A nanobody against a Clostridium 2'-5' RNA ligase family protein

The surface this binder covers is a patch of beta strands and neighbouring loops, where aromatic and aliphatic side chains mix with polar ones. It belongs to a 2'-5' RNA ligase family protein from Clostridium, and the sequence shown may be just one domain.

Target: MVVKHITTSEVNEHLKKVLDGIRPFRLTLQEIVKVDNPLGMYLFLDIKQGNKEIKKMNLKLYTGILQIYKPAWLNQETFMPHMTIGNFTSREDLNIAFKDTELIKESFSTIVDKISVEIIDENEDSIIEMEIDLRDE

Starting nanobody: QVKLQESGGGLVQPGESLTLSCAVSVRLSIVLTMGWYRQAPGKQREMVASISLDGSTNYLDSVKGRFTVSRDNTKNTVKLQMNSLKPEDTAIYYCNARVNQYNLFPDYWGQGTQVTVSS

The two are predicted to dock like this:
Amino acid sequence: MVVKHITTSEVNEHLKKVLDGIRPFRLTLQEIVKVDNPLGMYLFLDIKQGNKEIKKMNLKLYTGILQIYKPAWLNQETFMPHMTIGNFTSREDLNIAFKDTELIKESFSTIVDKISVEIIDENEDSIIEMEIDLRDE
Amino acid sequence: QVKLQESGGGLVQPGESLTLSCAVSVRLSIVLTMGWYRQAPGKQREMVASISLDGSTNYLDSVKGRFTVSRDNTKNTVKLQMNSLKPEDTAIYYCNARVNQYNLFPDYWGQGTQVTVSS
């Protein structure tokens, strides 16, 4: 296997190409999910609408020059899109927060019309490198 | 939360067979890898057999041809068929599962079941 040296410019051009033609789509977040496992304690909002679009887009990213970087576990069945709304270090705090929120039935919807490309700096802060609009034409 | 329970261990004579079973408390469709490990007294735990979500299997060289791992998604169980058992196979056998929980892949372990092959 040959590992290619890939520049940031080549990645950005690839992303523009594979995302070209992807139309804006509706994203609906609904249902609080508690995760308590050896790797962490979280509250998530699950995705009720837009899952298929996010999964499809995610797999398109791992084509061409990025194909060799696709994690072996990653496919349309195993990728679980979600939104993190809480990260906890105490199980008591997690359980209190979940109990306070689990009856929320409201959904949160938006139209996804752009994708941000971010670089994570040494402070683990996100720096937006570019934005790609999701428009026909 | 995710619980694994082994069964089927026991005392047998050389050349006999045993079937180990592992009951898993979650759907196997979210379990990326199931495996059987063993640990003899004074030795390190070693992988004996594993089966991935796609059905591919791996075996420790010393058990190839004698042991078969399988999964039954309808019963949420993983089995290890152990044939032609030898005294060297004596160990506590542990079930392991690597589970997909929102793109986190924690490992879960059973409590173990003793297999003893008399010498």

All structures and binding effects described here are computed, and none has been measured. Numbering runs sequentially along each chain and follows no antibody scheme. Mutations are always in the nanobody, whose binding loops are CDR1, CDR2 and CDR3. Each mutant is made from and compared with the parent, the best design up to that point.

Is alanine in place of Ser29 tolerated without loss of predicted affinity?

Result: Yes, predicted affinity is about the same. Neither side chain at this CDR1 position keeps a steady hold on the target, so removing the hydroxyl appears to cost nothing. The parent is kept.

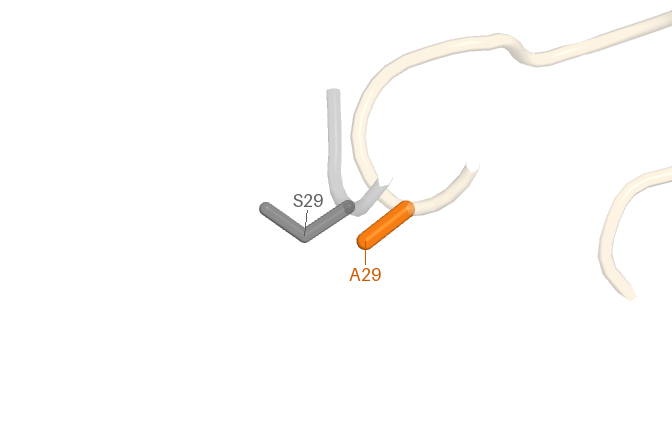
Alanine in place of Ser29, with the old side chain gray and the new one orange; target residues, blue in the close-ups, are too distant to be drawn here. Dashes in these pictures mark polar contacts in a single prediction; the text goes by what most predictions agree on, which may be fewer bonds.

Will arginine in place of Leu28, together with alanine in place of Ser29, let the binder engage the target more strongly?

Result: Yes, more strongly, by prediction. Leu28 in CDR1 has no lasting target contact, whereas Arg28 forms salt bridges with the target's Glu31 and Asp46 and lies against Val33. The acidic pair seems to outweigh repulsion from nearby Lys48. Elsewhere, the binder's Ile30 gains contact with Thr78, and its Tyr102 meets Met80 and hydrogen-bonds to Asp46. Ala29 still makes no steady contact and was neutral alone, so arginine probably supplies the gain. This mutant, with both mutations, becomes the parent.

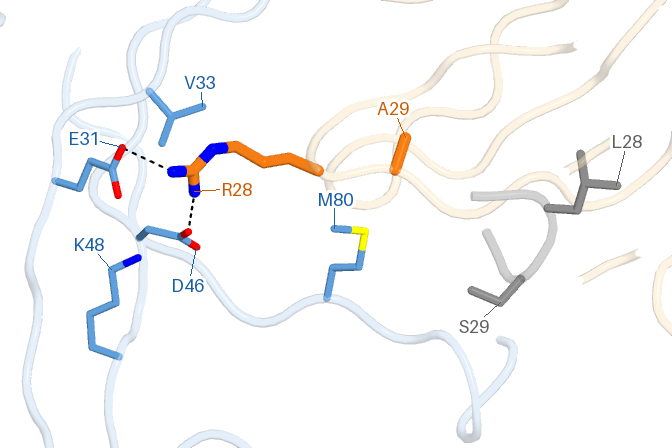
Arginine in place of Leu28 and alanine in place of Ser29, with the old binder overlaid on the new pose, near target Glu31, Val33, Asp46 and Lys48.

Consider tyrosine in place of Leu104. Does it raise, lower or preserve binding?

Result: It lowers predicted binding. Leu104 in CDR3 rests against the target's Tyr42. Tyrosine keeps that contact, adds a hydrogen bond to the same residue and reaches Leu39. These additions do not explain the loss, though the site may be sensitive to side-chain shape. Leucine stays.

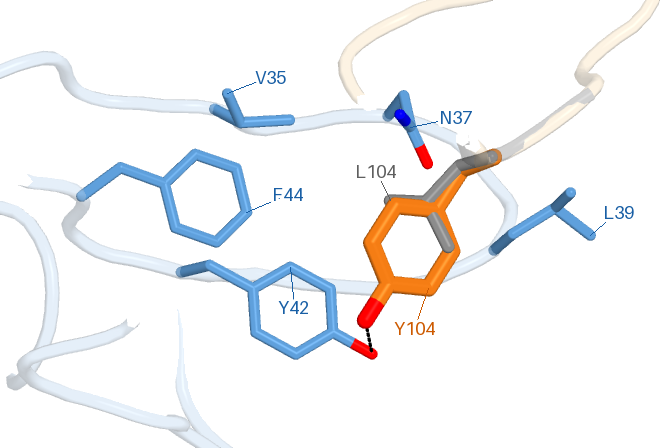
Tyrosine in place of Leu104, among target Asn37, Leu39, Tyr42 and Phe44.

Does tyrosine in place of Arg27 confer improved recognition of the target?

Result: No, modelled recognition is essentially unaffected. Arg27 in CDR1 only grazes the target's Glu31, and tyrosine finds no steady partner. Unlike its neighbour Arg28, this arginine seems too peripheral for its charge to matter. The parent is unchanged.

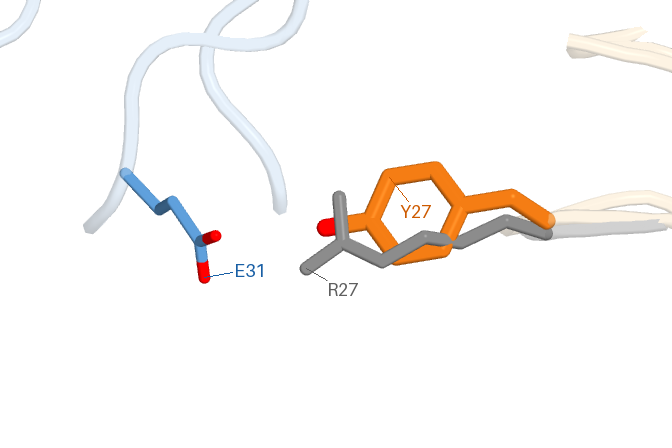
Tyrosine in place of Arg27, near target Glu31.

Is proline in place of Phe105 tolerated without loss of predicted affinity?

Result: Yes, and predicted affinity even improves greatly. Both residues sit against the target's Trp73, but with proline the binder's Leu32, Arg98 and Asn100 also make contacts with that tryptophan that the parent lacks. The smaller ring may let them close in, and proline's restricted backbone may steady CDR3. This mutant becomes the parent.

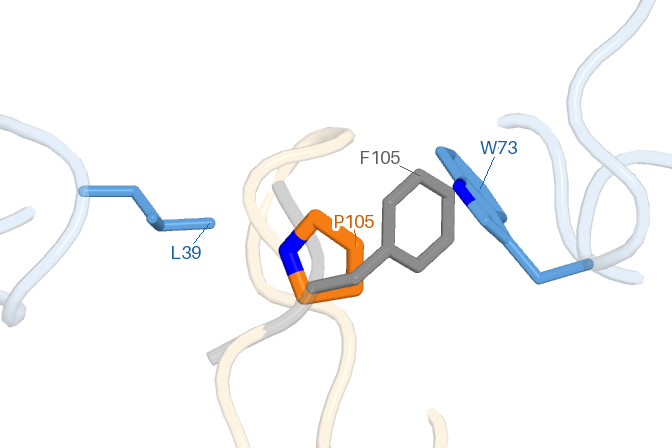
Proline in place of Phe105, beside target Leu39 and Trp73.

Will alanine in place of Pro106 let the binder engage the target more strongly?

Result: No, it is expected to bind about as strongly. Pro106 in CDR3 lies along the target's Asn37, Pro38 and Leu39. Alanine retains only Pro38, and the binder's Arg98 loses touch with Trp73. The lost contacts apparently contribute little. Pro106 is retained.

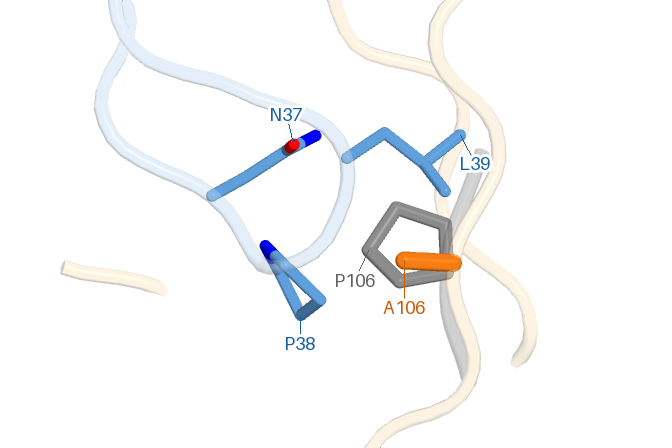
Alanine in place of Pro106, facing target Asn37, Pro38 and Leu39.

Consider histidine in place of Leu53. Does it raise, lower or preserve binding?

Result: It preserves predicted binding. Leu53 in CDR2 brushes the target's Thr78, and histidine brushes Glu77 instead. Trading one marginal contact for another suggests a position at the rim of the interface. The parent stands.

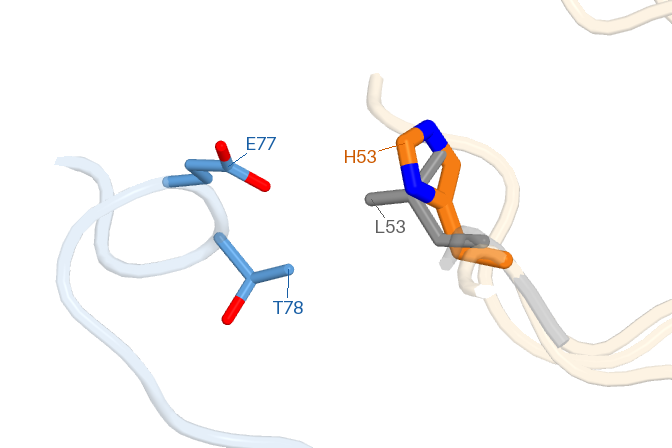
Histidine in place of Leu53, near target Glu77 and Thr78.

Does glutamate in place of Ile30 confer improved recognition of the target?

Result: No, modelled recognition worsens. Ile30 in CDR1 nestles against the target's Thr78 and Met80. Glutamate gives up those contacts and brings a negative charge close to Glu77. Both the lost nonpolar packing and the repulsion plausibly contribute. Isoleucine stays.

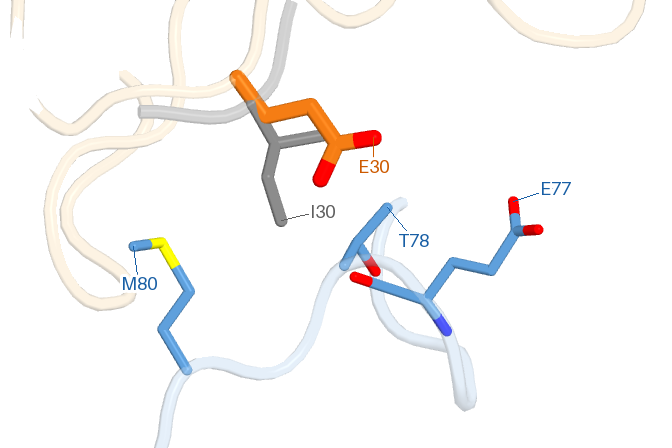
Glutamate in place of Ile30, near target Glu77, Thr78 and Met80.

Is tryptophan in place of Arg98 tolerated without loss of predicted affinity?

Result: Yes, with predicted affinity about unchanged. Arg98 in CDR3 leans on the target's Trp73, while the new tryptophan makes no stable contact. An aromatic side chain near an aromatic target residue does not guarantee stacking. The mutation is not carried forward.

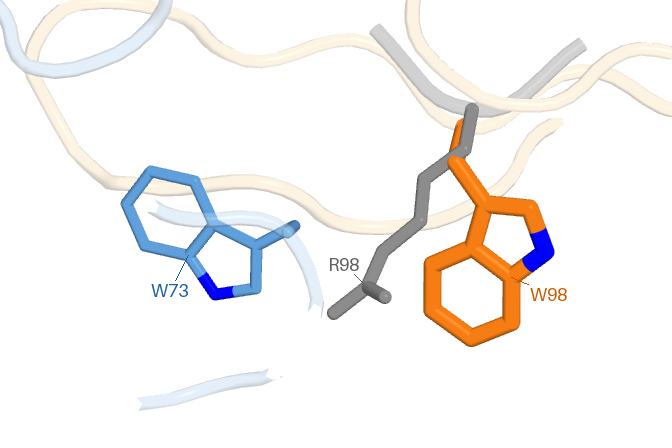
Tryptophan in place of Arg98, with target Trp73.

Will asparagine in place of Arg98 let the binder engage the target more strongly?

Result: No, about as strongly, by prediction. The short, neutral side chain also gives up the target's Trp73. Since large and small replacements fare alike, arginine's contact is probably dispensable. The parent remains the same.

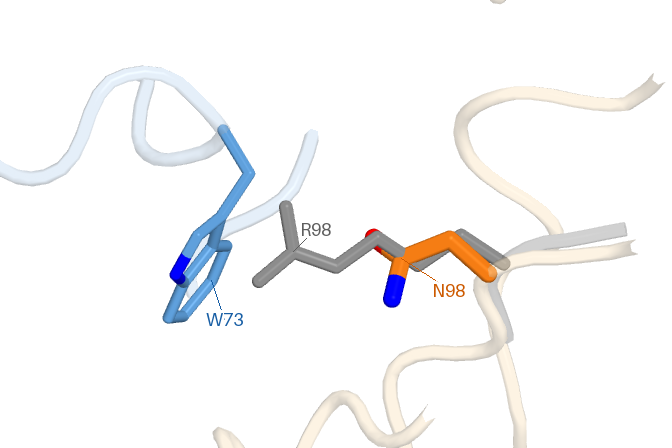
Asparagine in place of Arg98, with target Trp73.

Consider glutamine in place of Leu53, together with isoleucine in place of Tyr102. Does the pair raise, lower or preserve binding?

Result: It lowers predicted binding sharply, and the mutant cannot be placed reliably on the target. In the parent, Tyr102 in CDR3 touches the target's Val33, Val35, Phe44, Met80 and His82 and hydrogen-bonds to Asp46. Isoleucine has neither the ring to span that surface nor the hydroxyl. Position 53 is marginal and accepts histidine, so losing tyrosine is the likelier cause, although neither mutation is tested alone. Both are dropped.

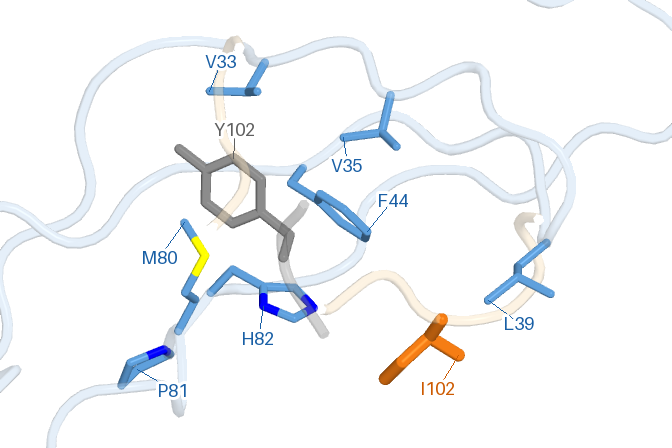
Isoleucine in place of Tyr102, overlaid on the parent's pose, among target Val33, Val35, Phe44, Met80 and His82.

Does asparagine in place of Tyr108 confer improved recognition of the target?

Result: No, modelled recognition is far worse, with no dependable bound arrangement. Tyr108, at the end of CDR3, lies against the target's Pro38, a favorable pairing of rings that asparagine cannot reproduce. That contact hardly explains so large a loss, and the tyrosine may also support the loop's shape. Tyrosine stays.

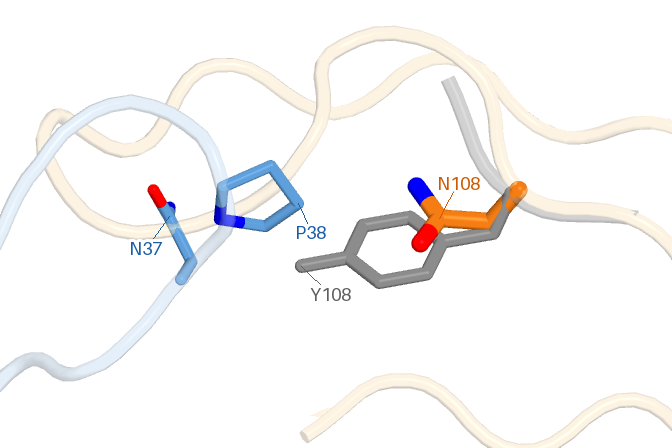
Asparagine in place of Tyr108, overlaid on the parent's pose, near target Asn37 and Pro38.

Are glutamine in place of Asn103 and isoleucine in place of Leu104 tolerated together without loss of predicted affinity?

Result: No, predicted affinity falls steeply, and the binding position becomes uncertain. Asn103 fits among the target's Trp73, Phe79, Met80 and His82, hydrogen-bonding to the Met80 backbone. In the present parent, Leu104 touches Leu39, Tyr42 and Phe44, and its backbone hydrogen-bonds to Asn37. Both CDR3 mutations look conservative, but a longer amide or a shifted branch could spoil a close fit. Their effects cannot be separated, and neither is kept.

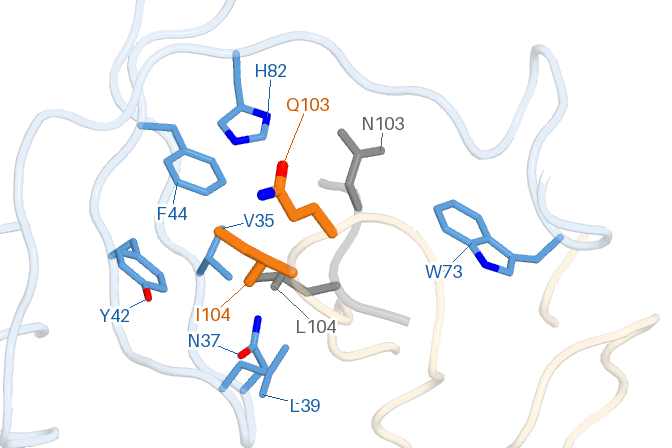
Glutamine in place of Asn103 and isoleucine in place of Leu104, among target Asn37, Leu39, Tyr42, Phe44, Trp73 and His82.

Will arginine in place of Ile30, together with leucine in place of Arg98, let the binder engage the target more strongly?

Result: No, predicted binding is much weaker, and no trustworthy complex emerges. The mutant replaces the binder's contacts with Thr78 and Met80 at position 30 and with Trp73 at position 98. Earlier mutants show position 98 to be forgiving, so suspicion falls on Arg30, without proof. If so, either charge is a poor substitute for isoleucine's compact nonpolar shape. The parent is kept.

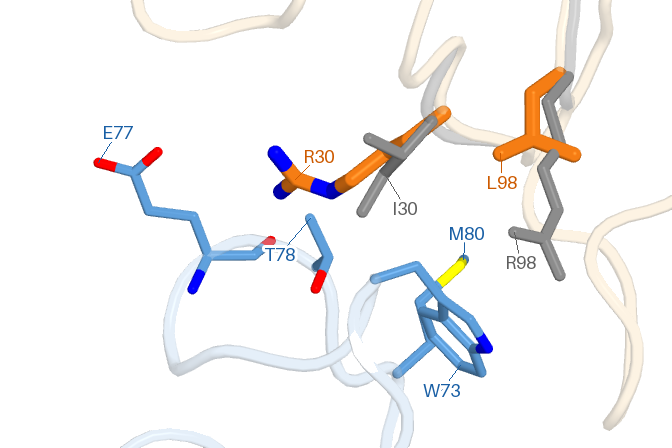
Arginine in place of Ile30 and leucine in place of Arg98, overlaid on the parent's pose, near target Trp73, Glu77, Thr78 and Met80.

Consider histidine in place of Asn103. Does it raise, lower or preserve binding?

Result: It lowers predicted binding greatly, leaving the mutant's placement unresolved. Asparagine's small amide sits between the target's Trp73, Phe79 and His82 while bonding to the Met80 backbone. Histidine can form hydrogen bonds too, but its ring is probably too bulky or differently angled, a reading consistent with the earlier glutamine-containing mutant. Asparagine stays.

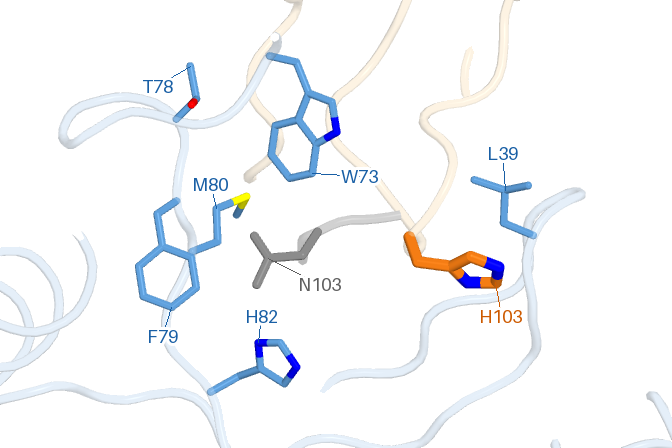
Histidine in place of Asn103, overlaid on the parent's pose, among target Trp73, Phe79, Met80 and His82.

The best design overall carries arginine in place of Leu28, alanine in place of Ser29 and proline in place of Phe105. It is predicted to bind far better than the starting nanobody, with moderate confidence in the modelled interface.

Final nanobody: QVKLQESGGGLVQPGESLTLSCAVSVRRAIVLTMGWYRQAPGKQREMVASISLDGSTNYLDSVKGRFTVSRDNTKNTVKLQMNSLKPEDTAIYYCNARVNQYNLPPDYWGQGTQVTVSS

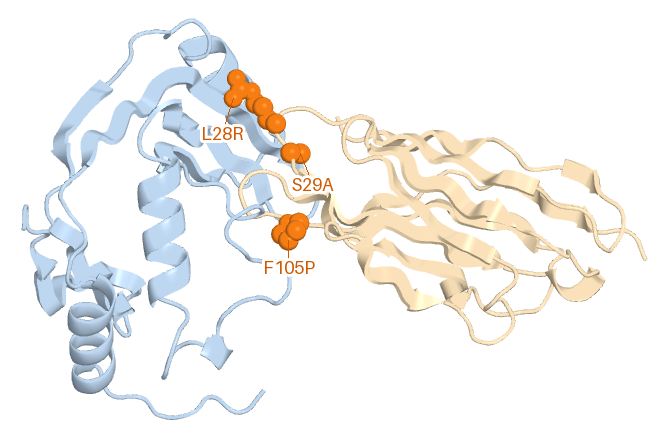
The whole final complex, with the target pale blue, the binder pale orange and side chains that differ from the start as orange spheres.

The predictions favor a binder whose CDR3 carries most of the interface: tyrosine at 102 across the target's strands, a small amide at 103 bonding to the Met80 backbone, leucine at 104 beside Tyr42, compact proline at 105 against Trp73, and an aromatic ring at 108 on Pro38. The case for Tyr102 rests on its contacts and a double mutant. In CDR1, they favor a positive side chain at 28 for the target's Glu31 and Asp46, and a nonpolar one at 30 for Thr78 and Met80.

Binder positions 27, 29, 53, 98 and 106 accept the single substitutions tried, without gain. The changes to avoid, on these predictions, are charge at 30, a larger side chain at 103, bulky aromatic rings at 104 or 105, and removal of the tyrosine at 102 or 108.